Side-chain changes in a minibinder against a Bacillaceae lipoprotein

The target is a lipoprotein from Bacillaceae: MKKIIVLIGIVILLTGCTDDSKLRTDLISPKEAGKEVQSFFETAKKQNGIHLYQDKDEKIYLMLNGANILQDQPAITFSNFKVKEDGDTLKVYYEVETVADYEDKNLENQLFYEVELNKAYETIQLYKNGKPSNFEMVSGNTN

The starting minibinder is: SAEEIFREIIGKFNLQELEDALIFIFRVLKKFKGKLSKKEPDLLKLQVEVLFELHQIKMQEEKNQ

This is the structural model for those sequences.
């Protein structure tokens, strides 16, 4: 029994020592991002939707934009942003609601997230209101 | 023409496939940063620009339907 406990302890230590990152999401101000990411945000803000930027050091940035209120369309707001690992897929979830009473001046219609990735993913799958969706713009740091 | 080539490629790939390609090529750029010859990074950057434009064209086509 002592050999098994020591072996389990070694495996736990090796796992802990080799796991050097965690999947982490932070709501940020756009000014907290680097200049290249801010430049991307300035381009992406011209279109509503969700935009993806792939930065250095296993970070991605997501911008949820609904600030471009089109004539004859209701205002929108975002909620319940989440990321989840599923094998080689990073699943990104968000919810969108139309606002019938747009007298609320504090709508969350533009949100910025920094996501620190715990591993390389083959796919980033977006879910809008529980349904598969696509990014409006996908770019990244080429330097 | 370049437009005809772009349309053929767009017809073969859906939005998710183009997004996956962009995810992959940025990983290649990151992994080999500083390890490639001067010409190789320029080629990869050109491929990123092409994929970005293909994704944008595909997005606009789906919006216009």
């Amino acid at each position: 029994m002592k050999k098994i406990i020591v072996l389990i302890g070694i495996v736990i230590l090796l796992t802990g020592c080799t796991d050097d990152s965690k999947l982490r999401t932070d709501l940020i101000s756009p000014k907290e991002a680097g200049k290249e990411v801010q430049s991307f945000f300035e381009t992406a803000k011209k279109q509503n939707g969700i935009h993806l930027y792939q930065d250095k050091d296993e970070k991605i940035y997501l911008m949820l934009n609904g600030a471009n209120i089109l004539q004859d369309q209701p205002a929108i707001t975002f909620s319940n942003f989440k990321v989840k690992e599923d094998g080689d897929t990073l699943k990104v979830y968000y919810e969108v609601e139309t606002v019938a009473d747009y007298e609320d001046k504090n709508l969350e219609n533009q949100l910025f997230y920094e996501v620190e990735l715990n591993k390389a993913y083959e796919t980033i799958q977006l879910y809008k209101n529980g349904k598969p969706s696509n990014f409006e713009m996908v770019s990244g740091n080429t330097n | 023409s370049a437009e005809e080539i772009f349309r053929e490629i767009i017809g073969k790939f859906n939005l998710q496939e183009l997004e996956d390609a962009l995810i992959f090529i940025f990983r290649v750029l990151k992994k080999f940063k500083g390890k490639l010859s001067k010409k190789e990074p320029d080629l990869l950057k050109l491929q990123v620009e092409v994929l970005f434009e293909l994704h944008q064209i595909k997005m606009q086509e789906e919006k216009n339907q």

Every structure here is a computed model, and every verdict on binding is a prediction drawn from a modelled interface, not a measurement.

Is K45T predicted to strengthen the binding of the minibinder to the target?

Prediction: No, binding gets much weaker. Lys45, in the binder's third helix, rests against target Thr142, and with threonine there the candidate has no reliable bound structure. A short, branched side chain may be unable to reach as lysine does.

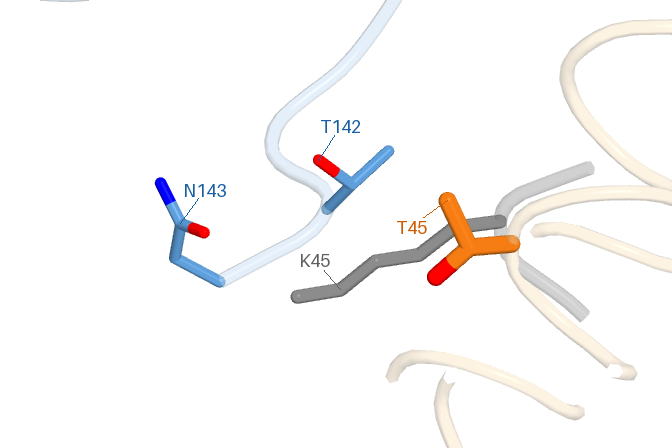
K45T beside target Thr142 and Asn143, with the old side chain in gray, the new one in orange and target residues in blue. Throughout, dashed lines are the polar contacts of just the one model drawn; only those that persist from model to model count as bonds in the text.

What is the expected affinity change for I23E+F26T+K45L?

Prediction: A large decrease. In the binder's second helix, Ile23 lies against target Thr123 and Ile124, while Phe26 spreads over target Gln54 and Ser139 through Thr142. Replacing both along with Lys45 leaves no convincing complex. Lost hydrophobic packing is a likely cause, though no single change can be blamed.

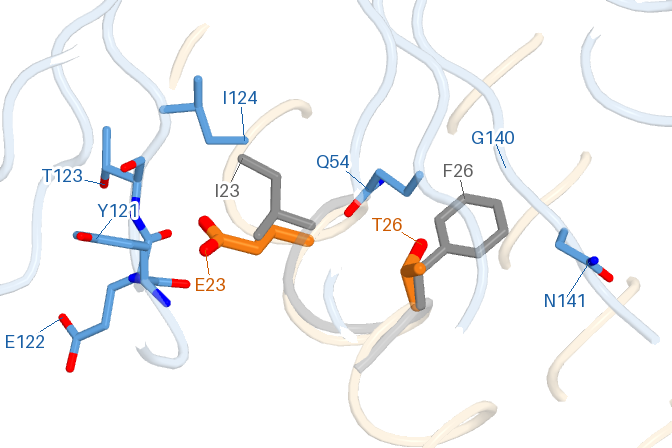
F26T and I23E near target Gln54, Thr123, Ile124 and Gly140.

How does E19K+L22Q+L29I stack up against the starting design on predicted binding?

Prediction: Far behind it. Binder Glu19 hydrogen-bonds to target Asn134 and the backbone of target Phe135, while Leu22 and Leu29, on the same helix, touch target Val138 and Thr142 respectively. The candidate cannot be placed with confidence. Reversing a charge and making a hydrophobic contact polar could each contribute.

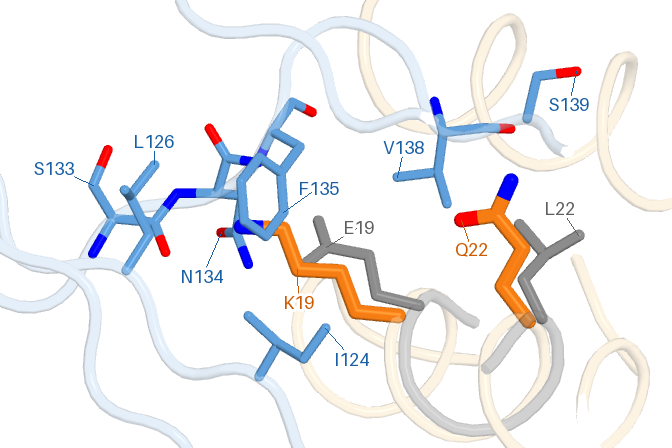
E19K and L22Q near target Asn134, Phe135 and Val138.

Is modelled binding impaired by F52Q?

Prediction: Not at all; it is greatly enhanced. Phe52, in the binder's third helix, lies over target Met137, Val138 and Ser139. Glutamine instead hydrogen-bonds to that valine's backbone and to the serine, suggesting that this strand prefers a polar partner to an aromatic cover. The binder also shifts: among other adjustments, its Gln16 gains a bond to target Gln125 and its Lys33 reaches target Asn143. F52Q is carried forward.

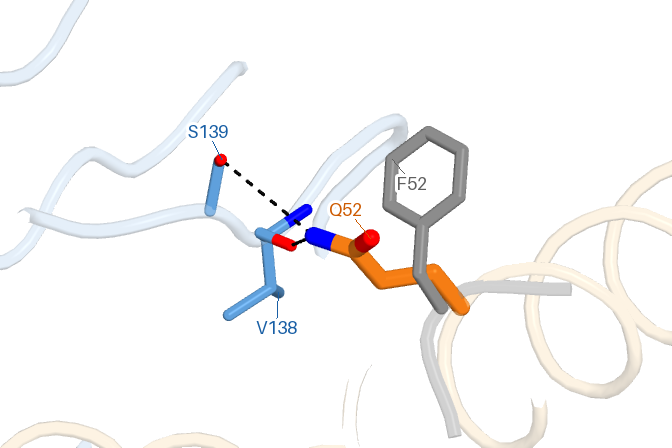
F52Q beside target Val138 and Ser139.

By the best estimate, does E19A+K30Q strengthen, weaken or preserve binding?

Prediction: It weakens binding greatly relative to the F52Q design. Alanine cannot make the side-chain hydrogen bonds of binder Glu19, and Lys30, further along the second helix, had leaned on target Lys56. No dependable complex emerges, and this candidate alone cannot separate the two changes.

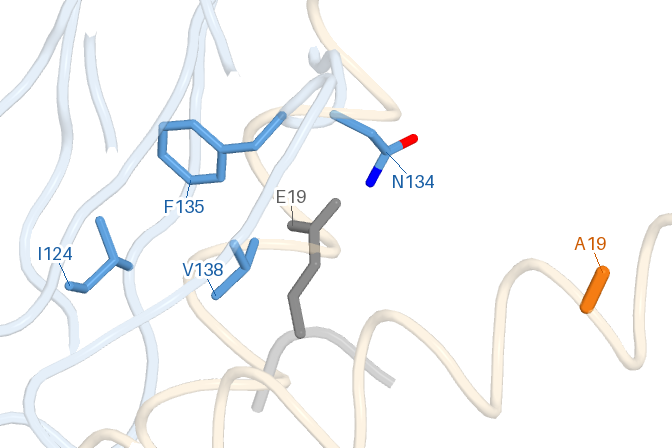
E19A near target Asn134, Phe135 and Val138.

Would a candidate with only K30Q added be expected to outcompete the best design so far?

Prediction: No, plausibly it would lose by a wide margin. Even with binder Glu19 intact, the model finds no settled placement. Lys30's one contact, with target Lys56, hardly explains so large a drop.

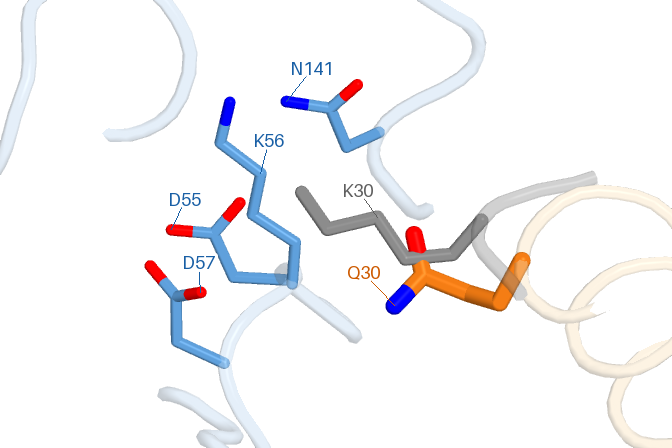
K30Q near target Asp55, Lys56 and Asp57.

Does L15S+L29R+Q47M strengthen predicted binding?

Prediction: No, binding gets far weaker. Binder Leu15 sits against target Asn134 and Leu29 against target Thr142, while Gln47 in the third helix only grazes target Leu7 and Ile8. The candidate's bound arrangement is uncertain. Trading two leucines for a small polar residue and a large charged one may spoil the fit, but the effects are not separated.

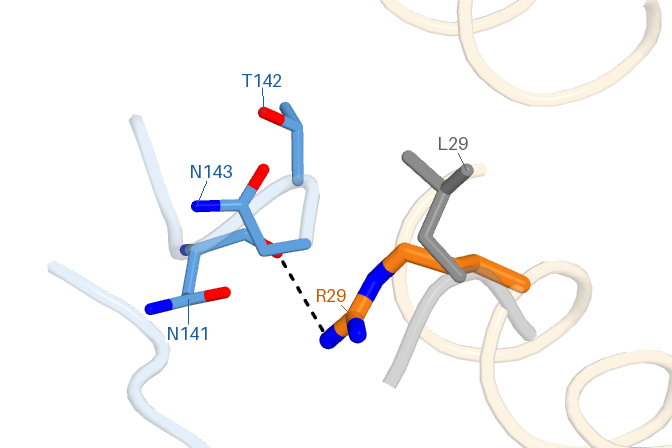
L29R near target Asn141, Thr142 and Asn143.

What affinity change is expected for E17Q+K30Q?

Prediction: An increase. Binder Gln30 touches target Lys56 as lysine did, and position 17 in the second helix has no steady contact before or after. Elsewhere, binder Phe6, Phe24 and Leu43 gain contacts with target Ile4, Ile10 and Lys3 respectively, while Gln16 loses its bond to target Gln125. Since K30Q alone fares badly, E17Q makes the difference in this pairing, although local contacts do not show why. Both changes are kept.

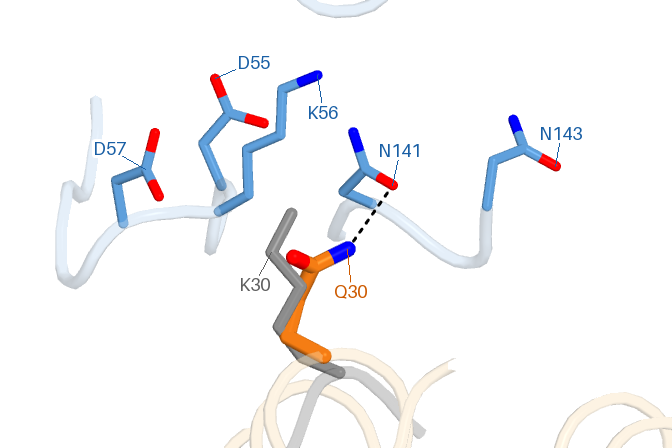
K30Q near target Lys56, Asn141 and Asn143.

How does E19A alone compare with the best design so far on computed binding?

Prediction: Far behind it. Binder Glu19 fits against target Asn134, Phe135 and Val138 and hydrogen-bonds to the first two. With alanine, no trustworthy complex forms. This isolates position 19 and suggests that its reach and its hydrogen-bond acceptors help anchor the second helix.

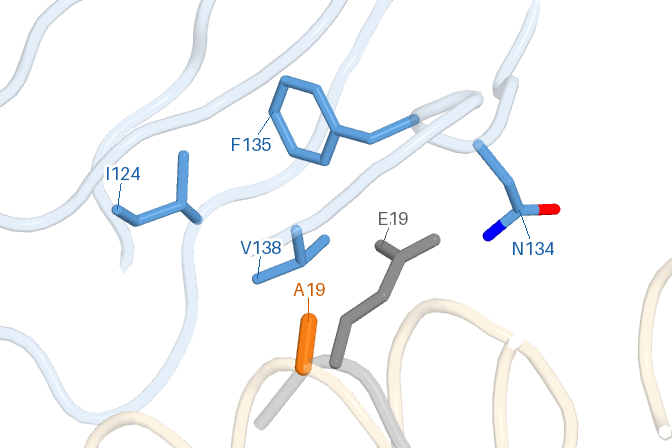
E19A among target Ile124, Asn134, Phe135 and Val138.

Is predicted binding impaired by I23L?

Prediction: No, it is preserved. Binder Ile23 touches target Leu52 and Ile124, whereas leucine keeps only the latter, and a few contacts elsewhere lapse. This hydrophobic patch seems to accept either shape. With no clear gain, Ile23 stays.

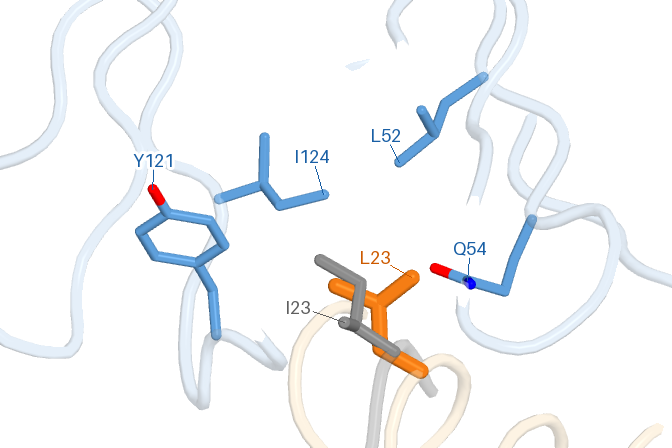
I23L beside target Leu52 and Ile124.

Is I10F+Q17E+P41E estimated to strengthen, weaken or preserve binding?

Prediction: It strengthens binding, by this estimate. None of the three old binder residues has a steady target contact. Now Phe10 in the first helix meets target Val6, the restored Glu17 forms a salt bridge with target Lys2, and Glu41 in the third helix just brushes target Thr142. Binder Gln16 and Gln30 also gain hydrogen bonds, while some packing elsewhere is lost. Hydrophobic and charge pairing with the target's N-terminal helix plausibly helps, though the credit belongs to the set. All three changes are carried forward.

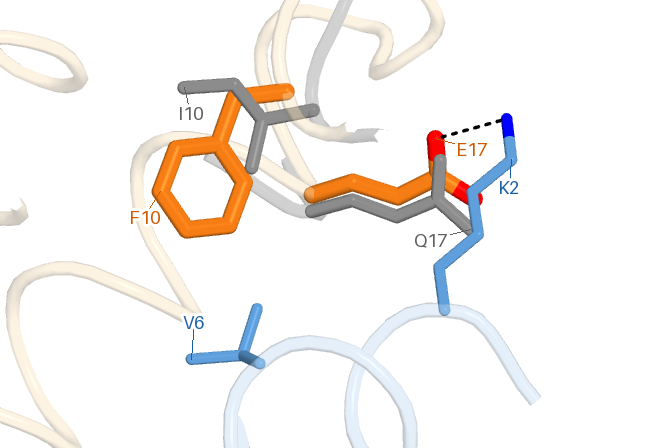
Q17E and I10F beside target Lys2 and Val6.

Would Q16N+F24V+R27N be expected to outcompete the best design so far?

Prediction: Plausibly not; they look evenly matched. In the binder's second helix, Asn16 bonds to target Asn134 in place of target Ile124 and Gln125. Val24 gives up phenylalanine's packing against target Leu7 and Leu14. Asn27 keeps the backbone bond to target Tyr121 and trades contact with target Ala120 for a bond to target Gln54. New polar contacts may offset the lost packing, and the changes are not kept.

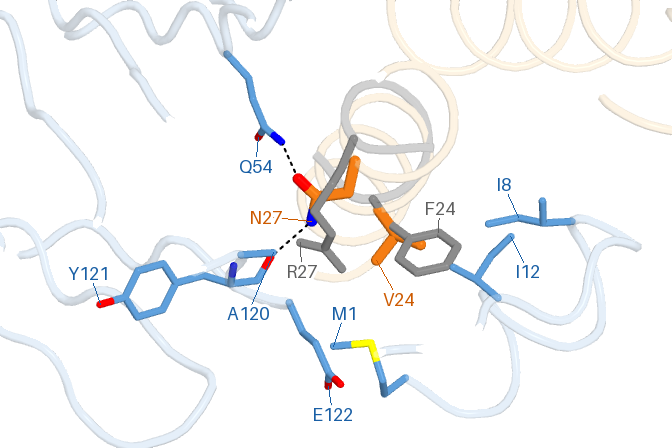
R27N and F24V near target Ile8, Gln54, Tyr121 and Glu122.

Does E17Y strengthen modelled binding?

Prediction: No, binding gets weaker. Binder Glu17 pairs with target Lys2, whereas tyrosine finds no lasting partner. Losing the salt bridge is the likely cost. The earlier design that accepted glutamine here had no such bridge to lose.

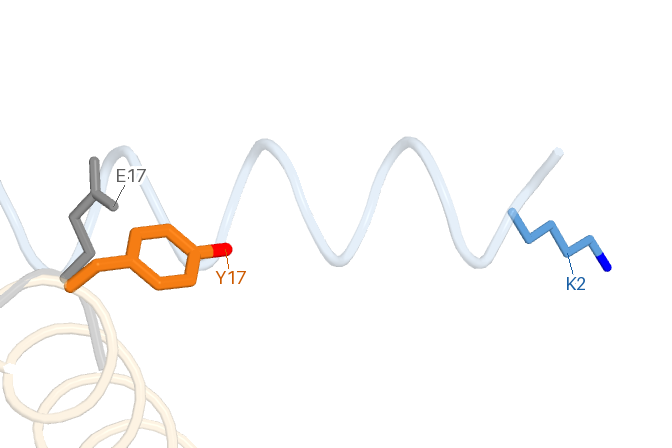
E17Y beside target Lys2.

What is the expected affinity change for K33T?

Prediction: A large decrease. Lys33, in a binder loop, lies along target Asn143 and hydrogen-bonds to its backbone. With threonine, the binder has no well-defined place on the target. The shorter side chain probably cannot hold the end of the target chain.

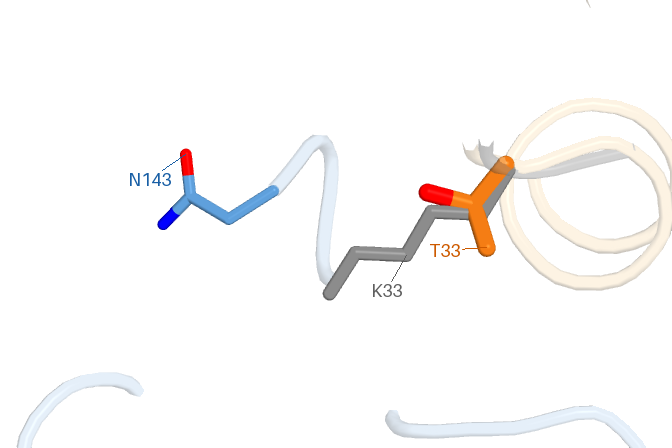
K33T beside target Asn143.

How does H55Y stack up against the best design so far on predicted binding?

Prediction: Roughly level. Tyrosine, in the binder's third helix, keeps histidine's bond to the backbone of target Phe135 and adds packing against that residue and target Val138. However, binder Glu19 loses its hold on target Asn134, and Gln16 its bond to target Gln125. Gains and losses appear to cancel, and His55 stays.

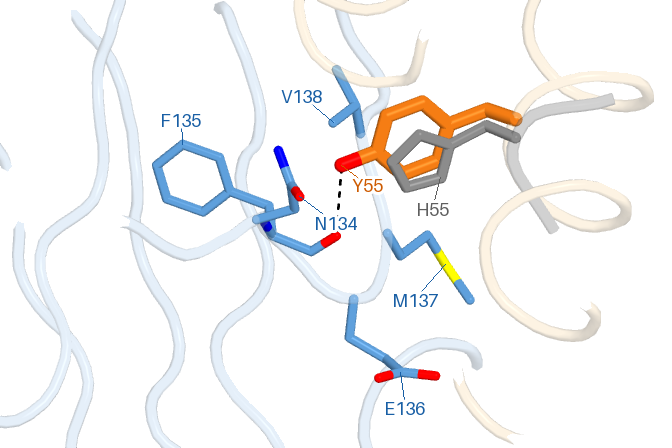
H55Y near target Asn134, Phe135 and Val138.

Is computed binding impaired by E41R?

Prediction: No, it is preserved. Binder Glu41 only skims target Thr142, and arginine makes no steady contact. A position so marginal seems indifferent to the sign of its charge. Glu41 remains.

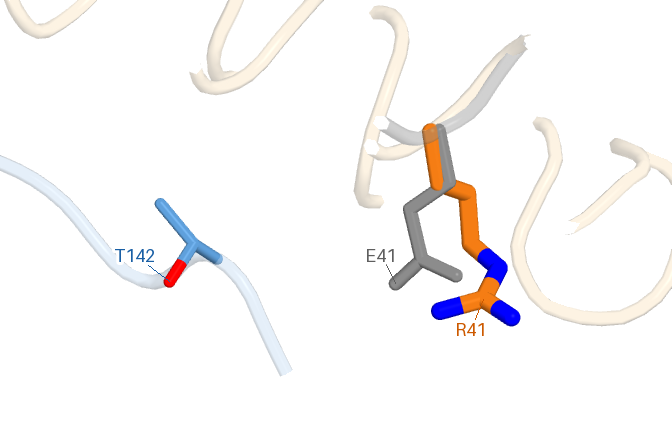
E41R near target Thr142.

By the best estimate, does D20L+K33R+Q52M strengthen, weaken or preserve binding?

Prediction: It weakens binding. In the binder's second helix, Leu20 still touches target Thr123 but loses aspartate's hydrogen bond to it and the salt bridge with target Lys3. Arg33 keeps its hold on target Asn143 but puts positive charge near target Lys56. Met52 rests on target Ser139 without glutamine's bond to the backbone of target Val138. Any of these could contribute, and none is kept.

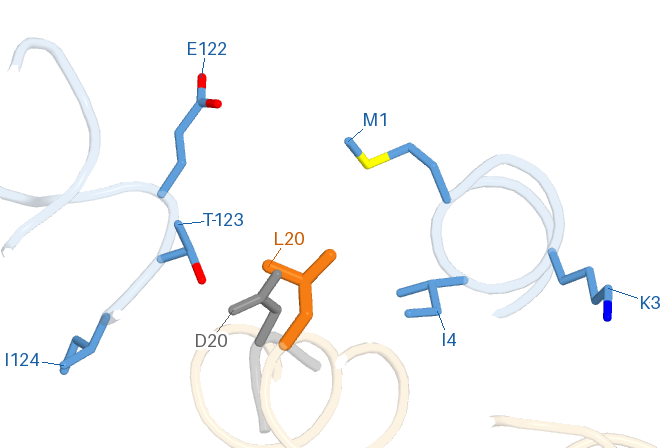
D20L near target Lys3 and Thr123.

The best design overall carries I10F+K30Q+P41E+F52Q and is predicted to bind far better than the start: SAEEIFREIFGKFNLQELEDALIFIFRVLQKFKGKLSKKEEDLLKLQVEVLQELHQIKMQEEKNQ

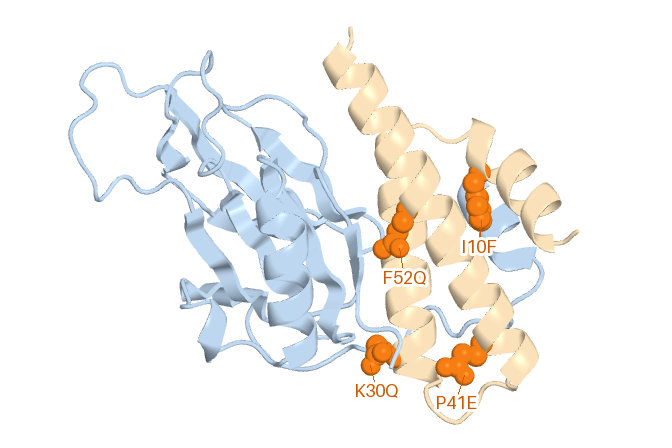
The final complex, with the target in pale blue, the binder in pale orange and side chains that differ from the start as orange spheres.

The predictions favor a binder whose second and third helices offer hydrogen bonds to the target's C-terminal stretch, especially its backbone. The clearest cases, each tested alone, are glutamate at binder position 19 for target Asn134 and Phe135, glutamine at 52 for target Val138, and lysine at loop position 33 for target Asn143. Lysine at 45, against target Thr142, is also favored. Shortening the side chain at 19, 33 or 45 is best avoided, as is phenylalanine at 52.

Toward the target's N-terminal helix, the models favor glutamate at binder position 17 when it can pair with target Lys2. Evidence from combined changes also supports binder Asp20 opposite target Lys3, Phe10 against target Val6, and a hydrophobic face at binder positions 15, 22, 23, 26 and 29, where candidates with polar or charged replacements fare poorly. Glutamine at binder position 30 depends on the surrounding sequence, while leucine at 23, arginine at 41 and tyrosine at 55 are each tolerated without predicted gain.